The target is a lipocalin-like domain-containing protein from Aspergillus, possibly a single domain of it: MPSATGALSANFNNFTGKWNVEGYEAELHGNFSQSVENWQSDATLEYDNVQDLVGTFSVQSGPSYVGVLDISLTLTNQAGKQIKITGPLSSPISQRTPIAGQGSWSIRM

The starting binder is a nanobody, numbered sequentially along its chain: QVQLVETGGGLVQAGGSLRLSCAASGSTFKDIYDGWFRQAPGKEREFVATIKSSDGETYYADSVKGRFTISRDNGKNMVYLQMHSLKPEDTAIYYCAALRRHRSPSLNYNTYWGQGTQVTVSS

Backbone model:
Amino acid sequence: MPSATGALSANFNNFTGKWNVEGYEAELHGNFSQSVENWQSDATLEYDNVQDLVGTFSVQSGPSYVGVLDISLTLTNQAGKQIKITGPLSSPISQRTPIAGQGSWSIRM
Amino acid sequence: QVQLVETGGGLVQAGGSLRLSCAASGSTFKDIYDGWFRQAPGKEREFVATIKSSDGETYYADSVKGRFTISRDNGKNMVYLQMHSLKPEDTAIYYCAALRRHRSPSLNYNTYWGQGTQVTVSS
Repeated sequence: MPSATGALSANFNNFTGKWNVEGYEAELHGNFSQSVENWQSDATLEYDNVQDLVGTFSVQSGPSYVGVLDISLTLTNQAGKQIKITGPLSSPISQRTPIAGQGSWSIRM
Repeated sequence: QVQLVETGGGLVQAGGSLRLSCAASGSTFKDIYDGWFRQAPGKEREFVATIKSSDGETYYADSVKGRFTISRDNGKNMVYLQMHSLKPEDTAIYYCAALRRHRSPSLNYNTYWGQGTQVTVSS
């Protein structure tokens, strides 16, 4: 499964991420269903095809969490494709929080 | 799959010192972080210190900076918390924690916890 290393961070319930994916700058922006302590991660994006990194997505409740030491987000796009984001936190947060949310991709050359 | 066992807790007077040890066993693919957390009665578990396995970078809670030192002996799979200038407010159960990354097909991170060791600081 292809992967790209980049960054993901969150302030309150807003999250943003950036990766260089096969020469494209892939960004995402979105909101979690609840606020968490602020955090940052050198996060890895796992994907099947770069074309899956488009449009809107949901953060799948159940497998997705933030904390205490890492994050794991499972995104489901409009076509039902899963994209996974995992990484260590740059600094710990107090609690592991199961999470859900939504957002969208923005891709540039 | 990973077992963590803390030792070194006990009763100590304010101003004293104590060294906690955490022995890790079991199989993992890659060590990411090791750390210490603590929980005082009636309070939430709080972060104390972490050490990154790749480069030894450390991070501390503000309440323990300058007094506590985390270190790791990679050859023995041991993590230590050296505590100096102990205060009654440091009284808590101290937990060792380990972030590990396991085998593919996708990246999996898991945090493992020890059983905890009691530290009691008397005035």

All structures and binding outcomes here are computed predictions, not measurements.

In the binder, Y59 in CDR2 rests against target S91 and P92, while Y109 in CDR3 lies across target D70, T86, G87 and P88. What does Y59H+Y109R do?

Predicted affinity is much lower, and the mutant has no reliable pose. Trading two aromatic rings for a smaller polar ring and a charged chain probably costs packing around the two target prolines. The starting design remains the current lead.

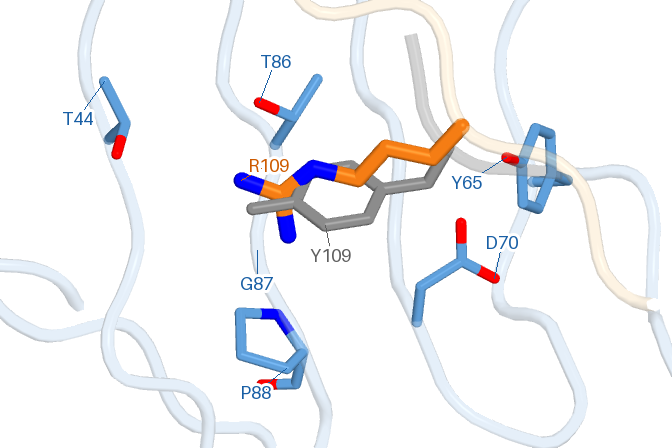
Y109R near target D70, T86, G87 and P88, with the old side chain gray, the new one orange and target residues blue. Throughout, dashed lines are the polar contacts of just the one model drawn; a bond that most other predictions lack is treated as absent in the text.

The binder's L99, in CDR3, sits against target L69, D70 and P88, and its S106 hydrogen-bonds to target K84. How does L99D+S106N fare?

The modelled interface deteriorates sharply, leaving no dependable placement. An aspartate at 99 would bring negative charge next to target D70 and remove a hydrophobic contact, a plausible cause, although S106N may contribute.

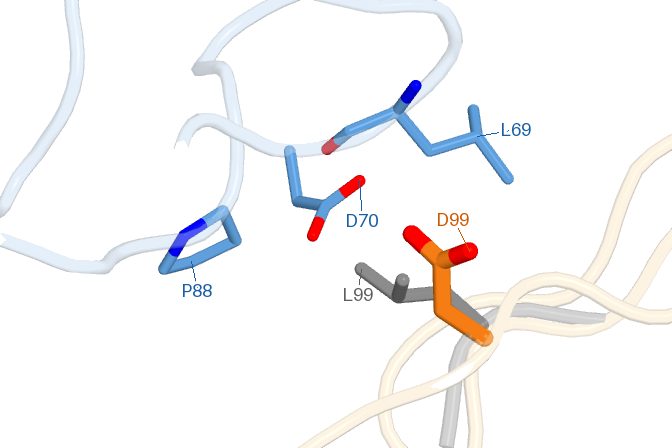
L99D on the lead's pose, beside target L69, D70 and P88.

T111, in the binder's CDR3, only grazes target L69 and D70. What happens with T111A?

This change is predicted to weaken binding, and the pose becomes uncertain. So light a contact hardly explains the loss. The side chain's bulk may help support the loop or fill the edge of the interface.

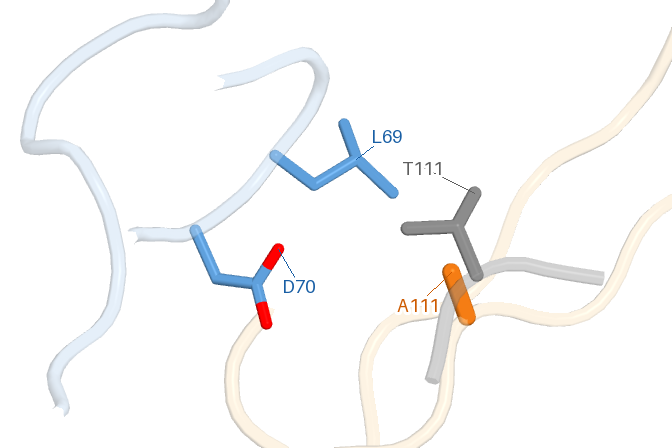
T111A beside target L69 and D70.

The binder's Y33, in CDR1, hydrogen-bonds to the backbone of target L89, and its Y59 touches target S91 and P92. What follows from Y33W+Y59L?

Predicted affinity is far lower, with no trustworthy pose. Tryptophan lacks the tyrosine hydroxyl and needs more room, while leucine offers proline no flat ring to lie against. Either could be responsible.

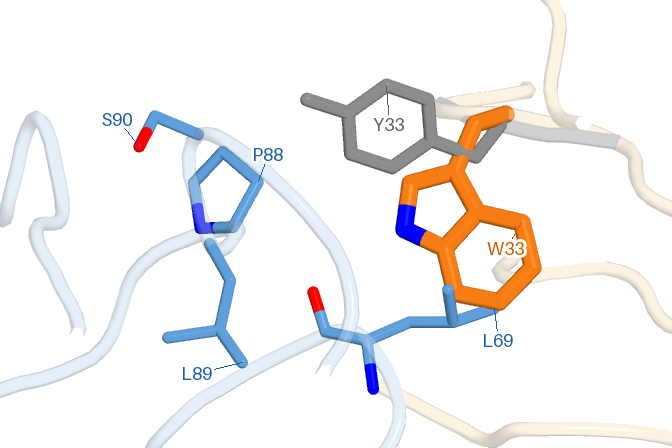
Y33W on the lead's pose, near target L69, P88, L89 and S90.

I32 in the binder's CDR1 leans on target P88, which binder L99 also touches along with target L69 and D70. What is the effect of I32F+L99F?

The modelled interface deteriorates badly, and the mutant finds no convincing position. Both side chains stay hydrophobic, so shape is the likelier problem: the space around target P88 may not take one or both rings.

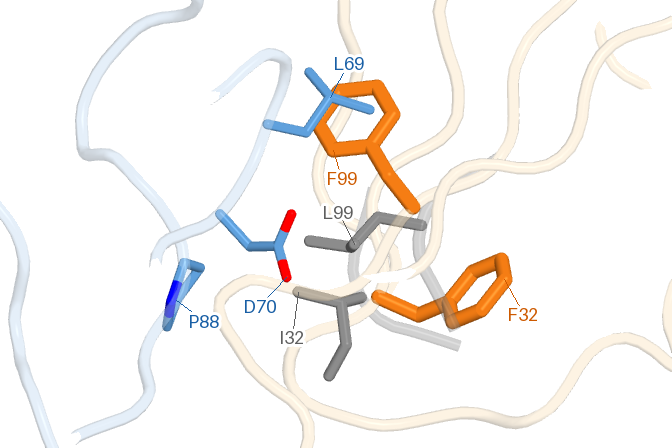
I32F+L99F on the lead's pose, with target L69, D70 and P88.

In CDR3, binder L99 meets target L69, D70 and P88, while binder L107 touches target T44 and forms a backbone hydrogen bond with target E46. How does L99R+L107F compare with the current lead?

It is predicted to weaken binding greatly, and its placement is unresolved. Arginine could be too long and polar for the leucine's site, or phenylalanine too bulky beside target T44.

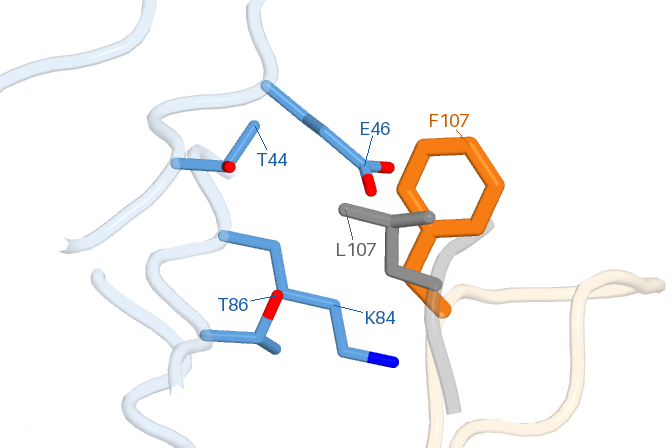
L107F on the lead's pose, near target T44, E46, K84 and T86.

The binder's H102, in CDR3, has no lasting contact with the target, whereas its Y109 covers target D70, T86, G87 and P88. What comes of H102R+Y109L?

Predicted affinity is about the same, so the current lead stays. R102 also makes no lasting contact, and L109 keeps target D70, G87 and P88 but loses T86. Binder K52 gains a hydrogen bond to the backbone of target S90, while binder L107 leaves target T44. Leucine seems to supply enough nonpolar surface to stand in for the ring.

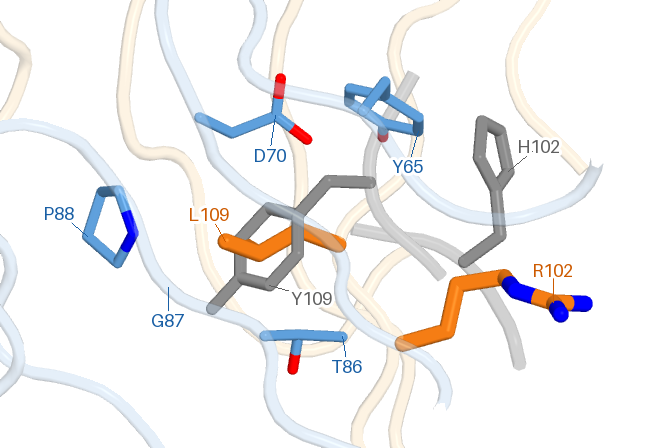
H102R+Y109L, with target Y65, D70, T86, G87 and P88.

Binder L99 contacts the acidic target residue D70 as well as target L69 and P88. What does L99R do alone?

The modelled interface deteriorates severely, with no credible pose. This change is therefore enough for a large loss without L107F. Any salt bridge to target D70 apparently cannot repay the loss of a leucine fitted between nonpolar neighbours.

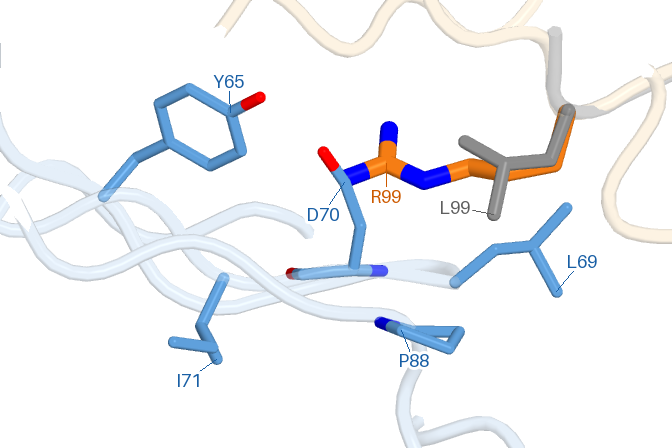
L99R on the lead's pose, among target Y65, L69, D70, I71 and P88.

Binder Y33 bonds to the backbone of target L89, and binder L99 nestles against target L69, D70 and P88. Where does Y33N+L99I lead?

Predicted affinity is much lower, and no firm pose emerges. Asparagine can form hydrogen bonds but may be too short to reach, and isoleucine branches closer to the backbone than leucine. This mutant cannot separate the two effects.

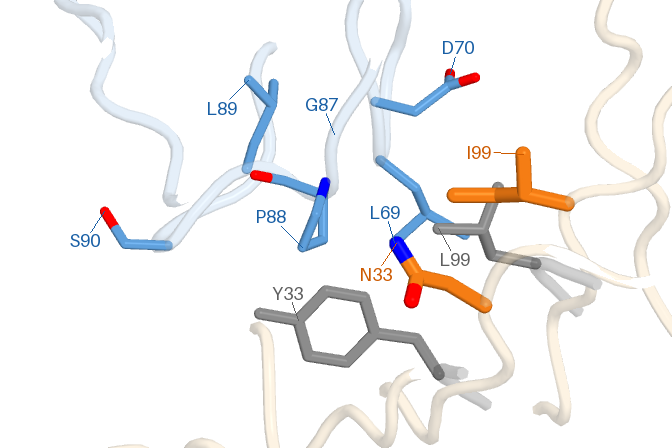
Y33N+L99I near target L69, D70, P88, L89 and S90.

In the binder's CDR3, P105 makes no persistent target contact, and T111 brushes target L69 and D70. What is the result of P105A+T111A?

The pair is predicted to weaken binding, and the pose is in doubt. T111A alone gives a similar result, so there is no sign that removing the proline either rescues it or adds much harm.

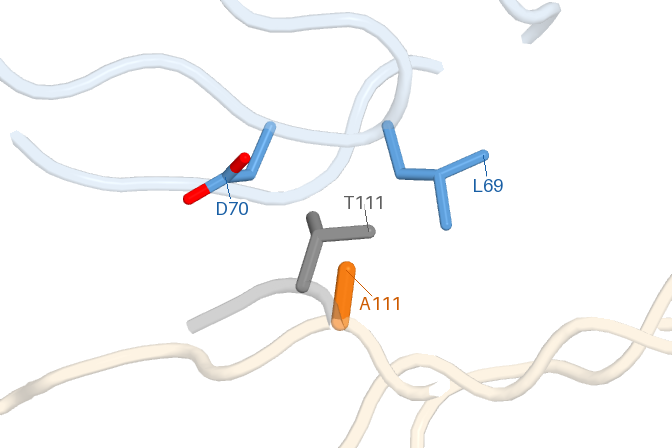
T111A next to target L69 and D70.

T28, in the binder's CDR1, has no regular contact with the target. How does T28G turn out?

Predicted affinity is higher, and this mutant becomes the current lead. G28 makes no regular contact either, so direct interactions do not explain the gain. Glycine permits more backbone conformations and might let the loop carrying binder I32 and Y33 settle more comfortably.

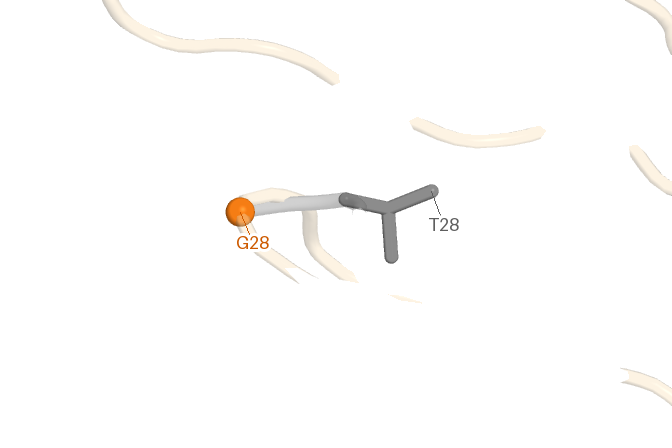
T28G, with no target residue close enough to draw.

K30 lies in the same binder loop, also without a stable target contact. With G28 in place, what does K30I do?

The modelled interface is essentially unchanged, and the change is not kept. I30 likewise stays clear of the target, which probably explains why swapping a charge for a hydrophobic group matters so little.

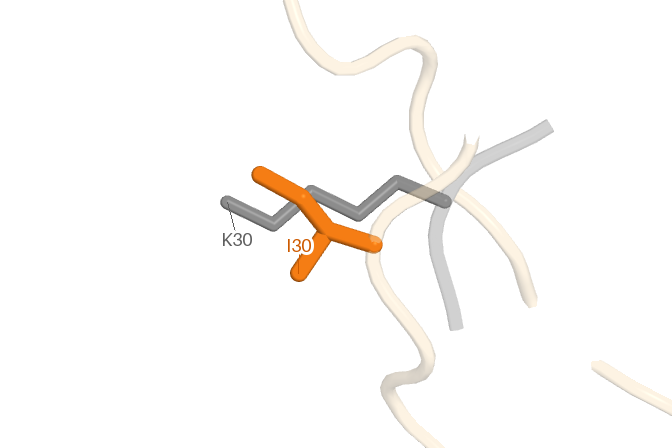
K30I, with no target residue near enough to appear.

In the current lead, Y33 touches target L69 and bonds to the backbone of target L89, while Y109 spans target D70, T86, G87 and P88. What about Y33F+Y109K?

Predicted affinity is far lower, without a reliable pose. Phenylalanine removes the hydroxyl that likely makes the backbone bond. Lysine puts a charge at 109, as arginine does in another poorly faring pair, but neither charge is tested alone.

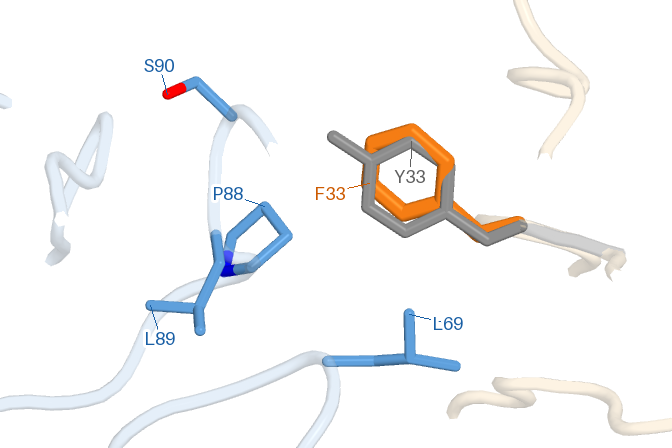
Y33F on the lead's pose, with target L69, P88, L89 and S90.

Binder Y109 rests on target D70, T86, G87 and P88, and binder T111 skims target L69 and D70. How does Y109L+T111L fare?

The modelled interface improves greatly, making this the current lead, with G28 retained. The pose shifts: L109 sits on target G87 and P88, and L111 only grazes target L69. Binder Y33 gains target P92, binder T50 gains target L69, binder F47 moves from target P92 to V68, and binder L107 leaves target T44.

The benefit probably comes from this wider repacking against nonpolar target residues. The earlier mutant containing Y109L shows no gain, which points to T111L or the combination, but T111L is never tested alone.

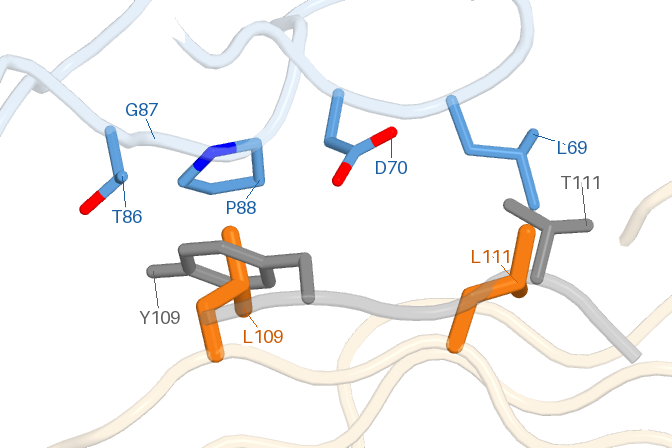
Y109L+T111L beside target L69, D70, T86, G87 and P88.

The binder's T50, in CDR2, now touches target L69 and P92, and its L109 lies on target G87 and P88. What does T50S+L109G bring?

It is predicted to weaken binding substantially, with no settled pose. Serine lacks threonine's methyl group and glycine has no side chain, so the pair likely strips nonpolar packing from two places at once.

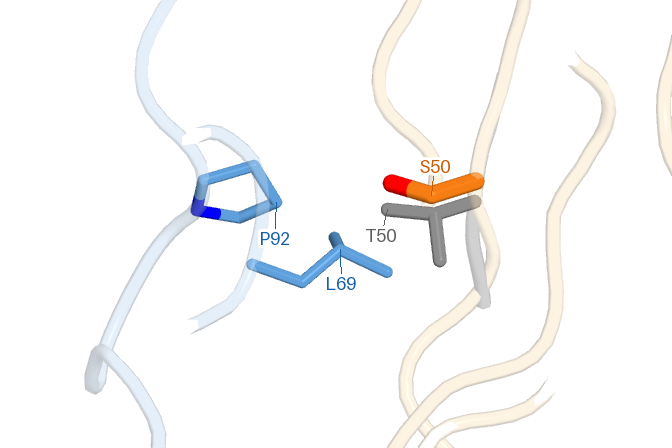
T50S next to target L69 and P92.

Binder L99 still contacts target L69, D70 and P88 in the shifted pose. What is the effect of L99I by itself?

Predicted affinity is much lower, and the binder cannot be placed with confidence. Isoleucine matches leucine in size and nearly in hydrophobicity, so this position appears to demand leucine's particular shape or backbone preference.

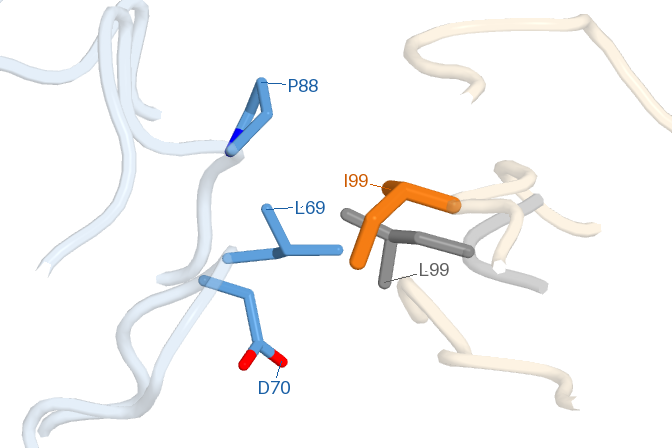
L99I with target L69, D70 and P88.

Binder Y33 now presses on target L69 and P92 and bonds to the backbone of target L89 and S90, while binder L99 meets target L69, D70 and P88. What happens with Y33V+L99Y?

The modelled interface deteriorates steeply, and no dependable pose remains. Valine has neither tyrosine's reach nor its hydroxyl, and a ring at 99 may crowd a site that suits leucine. Either change could account for the loss.

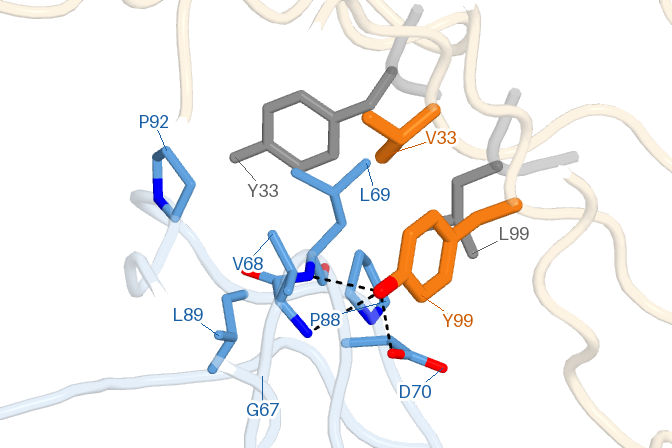
Y33V+L99Y on the lead's pose, near target V68, L69, D70, P88, L89 and P92.

In the current lead's CDR3, neither R103 nor L107 holds a consistent contact with the target. What comes of R103I+L107G?

The pair is predicted to strengthen binding, and both changes join the current lead. Neither new residue contacts the target consistently, so the contacts leave the gain unexplained. An altered loop conformation is possible, and neither change can be credited separately.

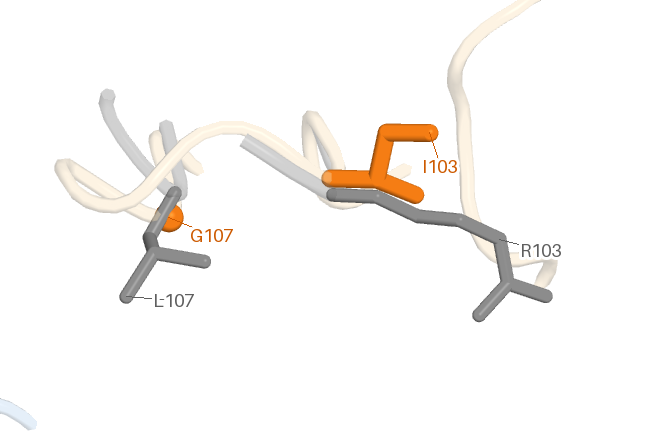
R103I+L107G, with no target residue within drawing range.

Binder I32 leans on target P88, and binder R101, in CDR3, lightly touches target D42, T44 and P88. How does I32V+R101E compare?

Predicted affinity is lower, so the current lead stands. V32 still reaches target P88, while E101 has no steady contact. Reversing the charge near acidic target D42 may be unfavorable, though the smaller valine could also pack less well.

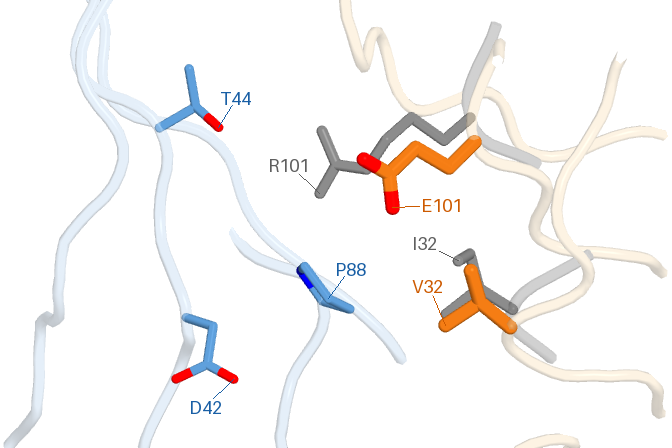
I32V+R101E near target D42, T44 and P88.

The best design overall carries T28G+R103I+L107G+Y109L+T111L, with a confidently modelled interface and much higher predicted affinity than the start.

Its sequence is: QVQLVETGGGLVQAGGSLRLSCAASGSGFKDIYDGWFRQAPGKEREFVATIKSSDGETYYADSVKGRFTISRDNGKNMVYLQMHSLKPEDTAIYYCAALRRHISPSGNLNLYWGQGTQVTVSS

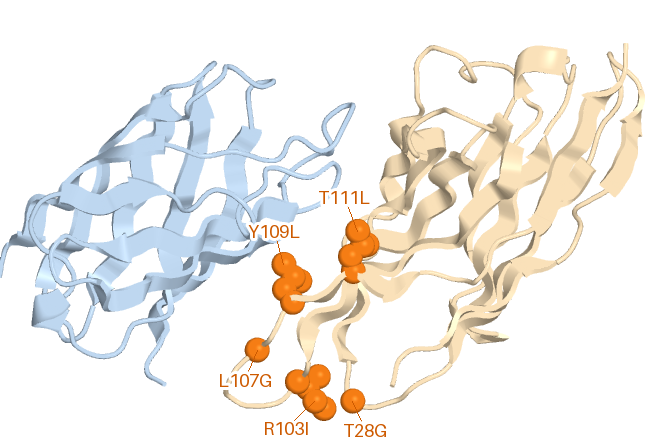
The final complex, with the target pale blue, the binder pale orange and side chains that differ from the start shown as orange spheres.

The predictions favor a closely fitted, largely nonpolar surface over target V68, L69 and the stretch from G87 to P92. Binder I32, L99 and L109 gather around target P88, framework residues F37 and F47 cover target V68, and binder Y33, T50 and Y59 meet target P92. Binder Y33 and K52 add hydrogen bonds to the target backbone at L89 and S90.

The firmest preference is leucine at binder position 99, where even isoleucine is predicted to weaken binding greatly. Tyrosine at 33 and 59, isoleucine at 32 and threonine at 50 look worth keeping, although each is replaced only alongside another change. Leucines at 109 and 111 are favored together. Away from direct contact, the models prefer glycine at 28 and the pairing of I103 with G107.

The predictions argue against trimming 111 to alanine and, less certainly, against placing an acid at 101 near target D42. They also discourage aiming positive charges at target D70 from binder positions 99 or 109, since every mutant that carries one has much lower predicted affinity.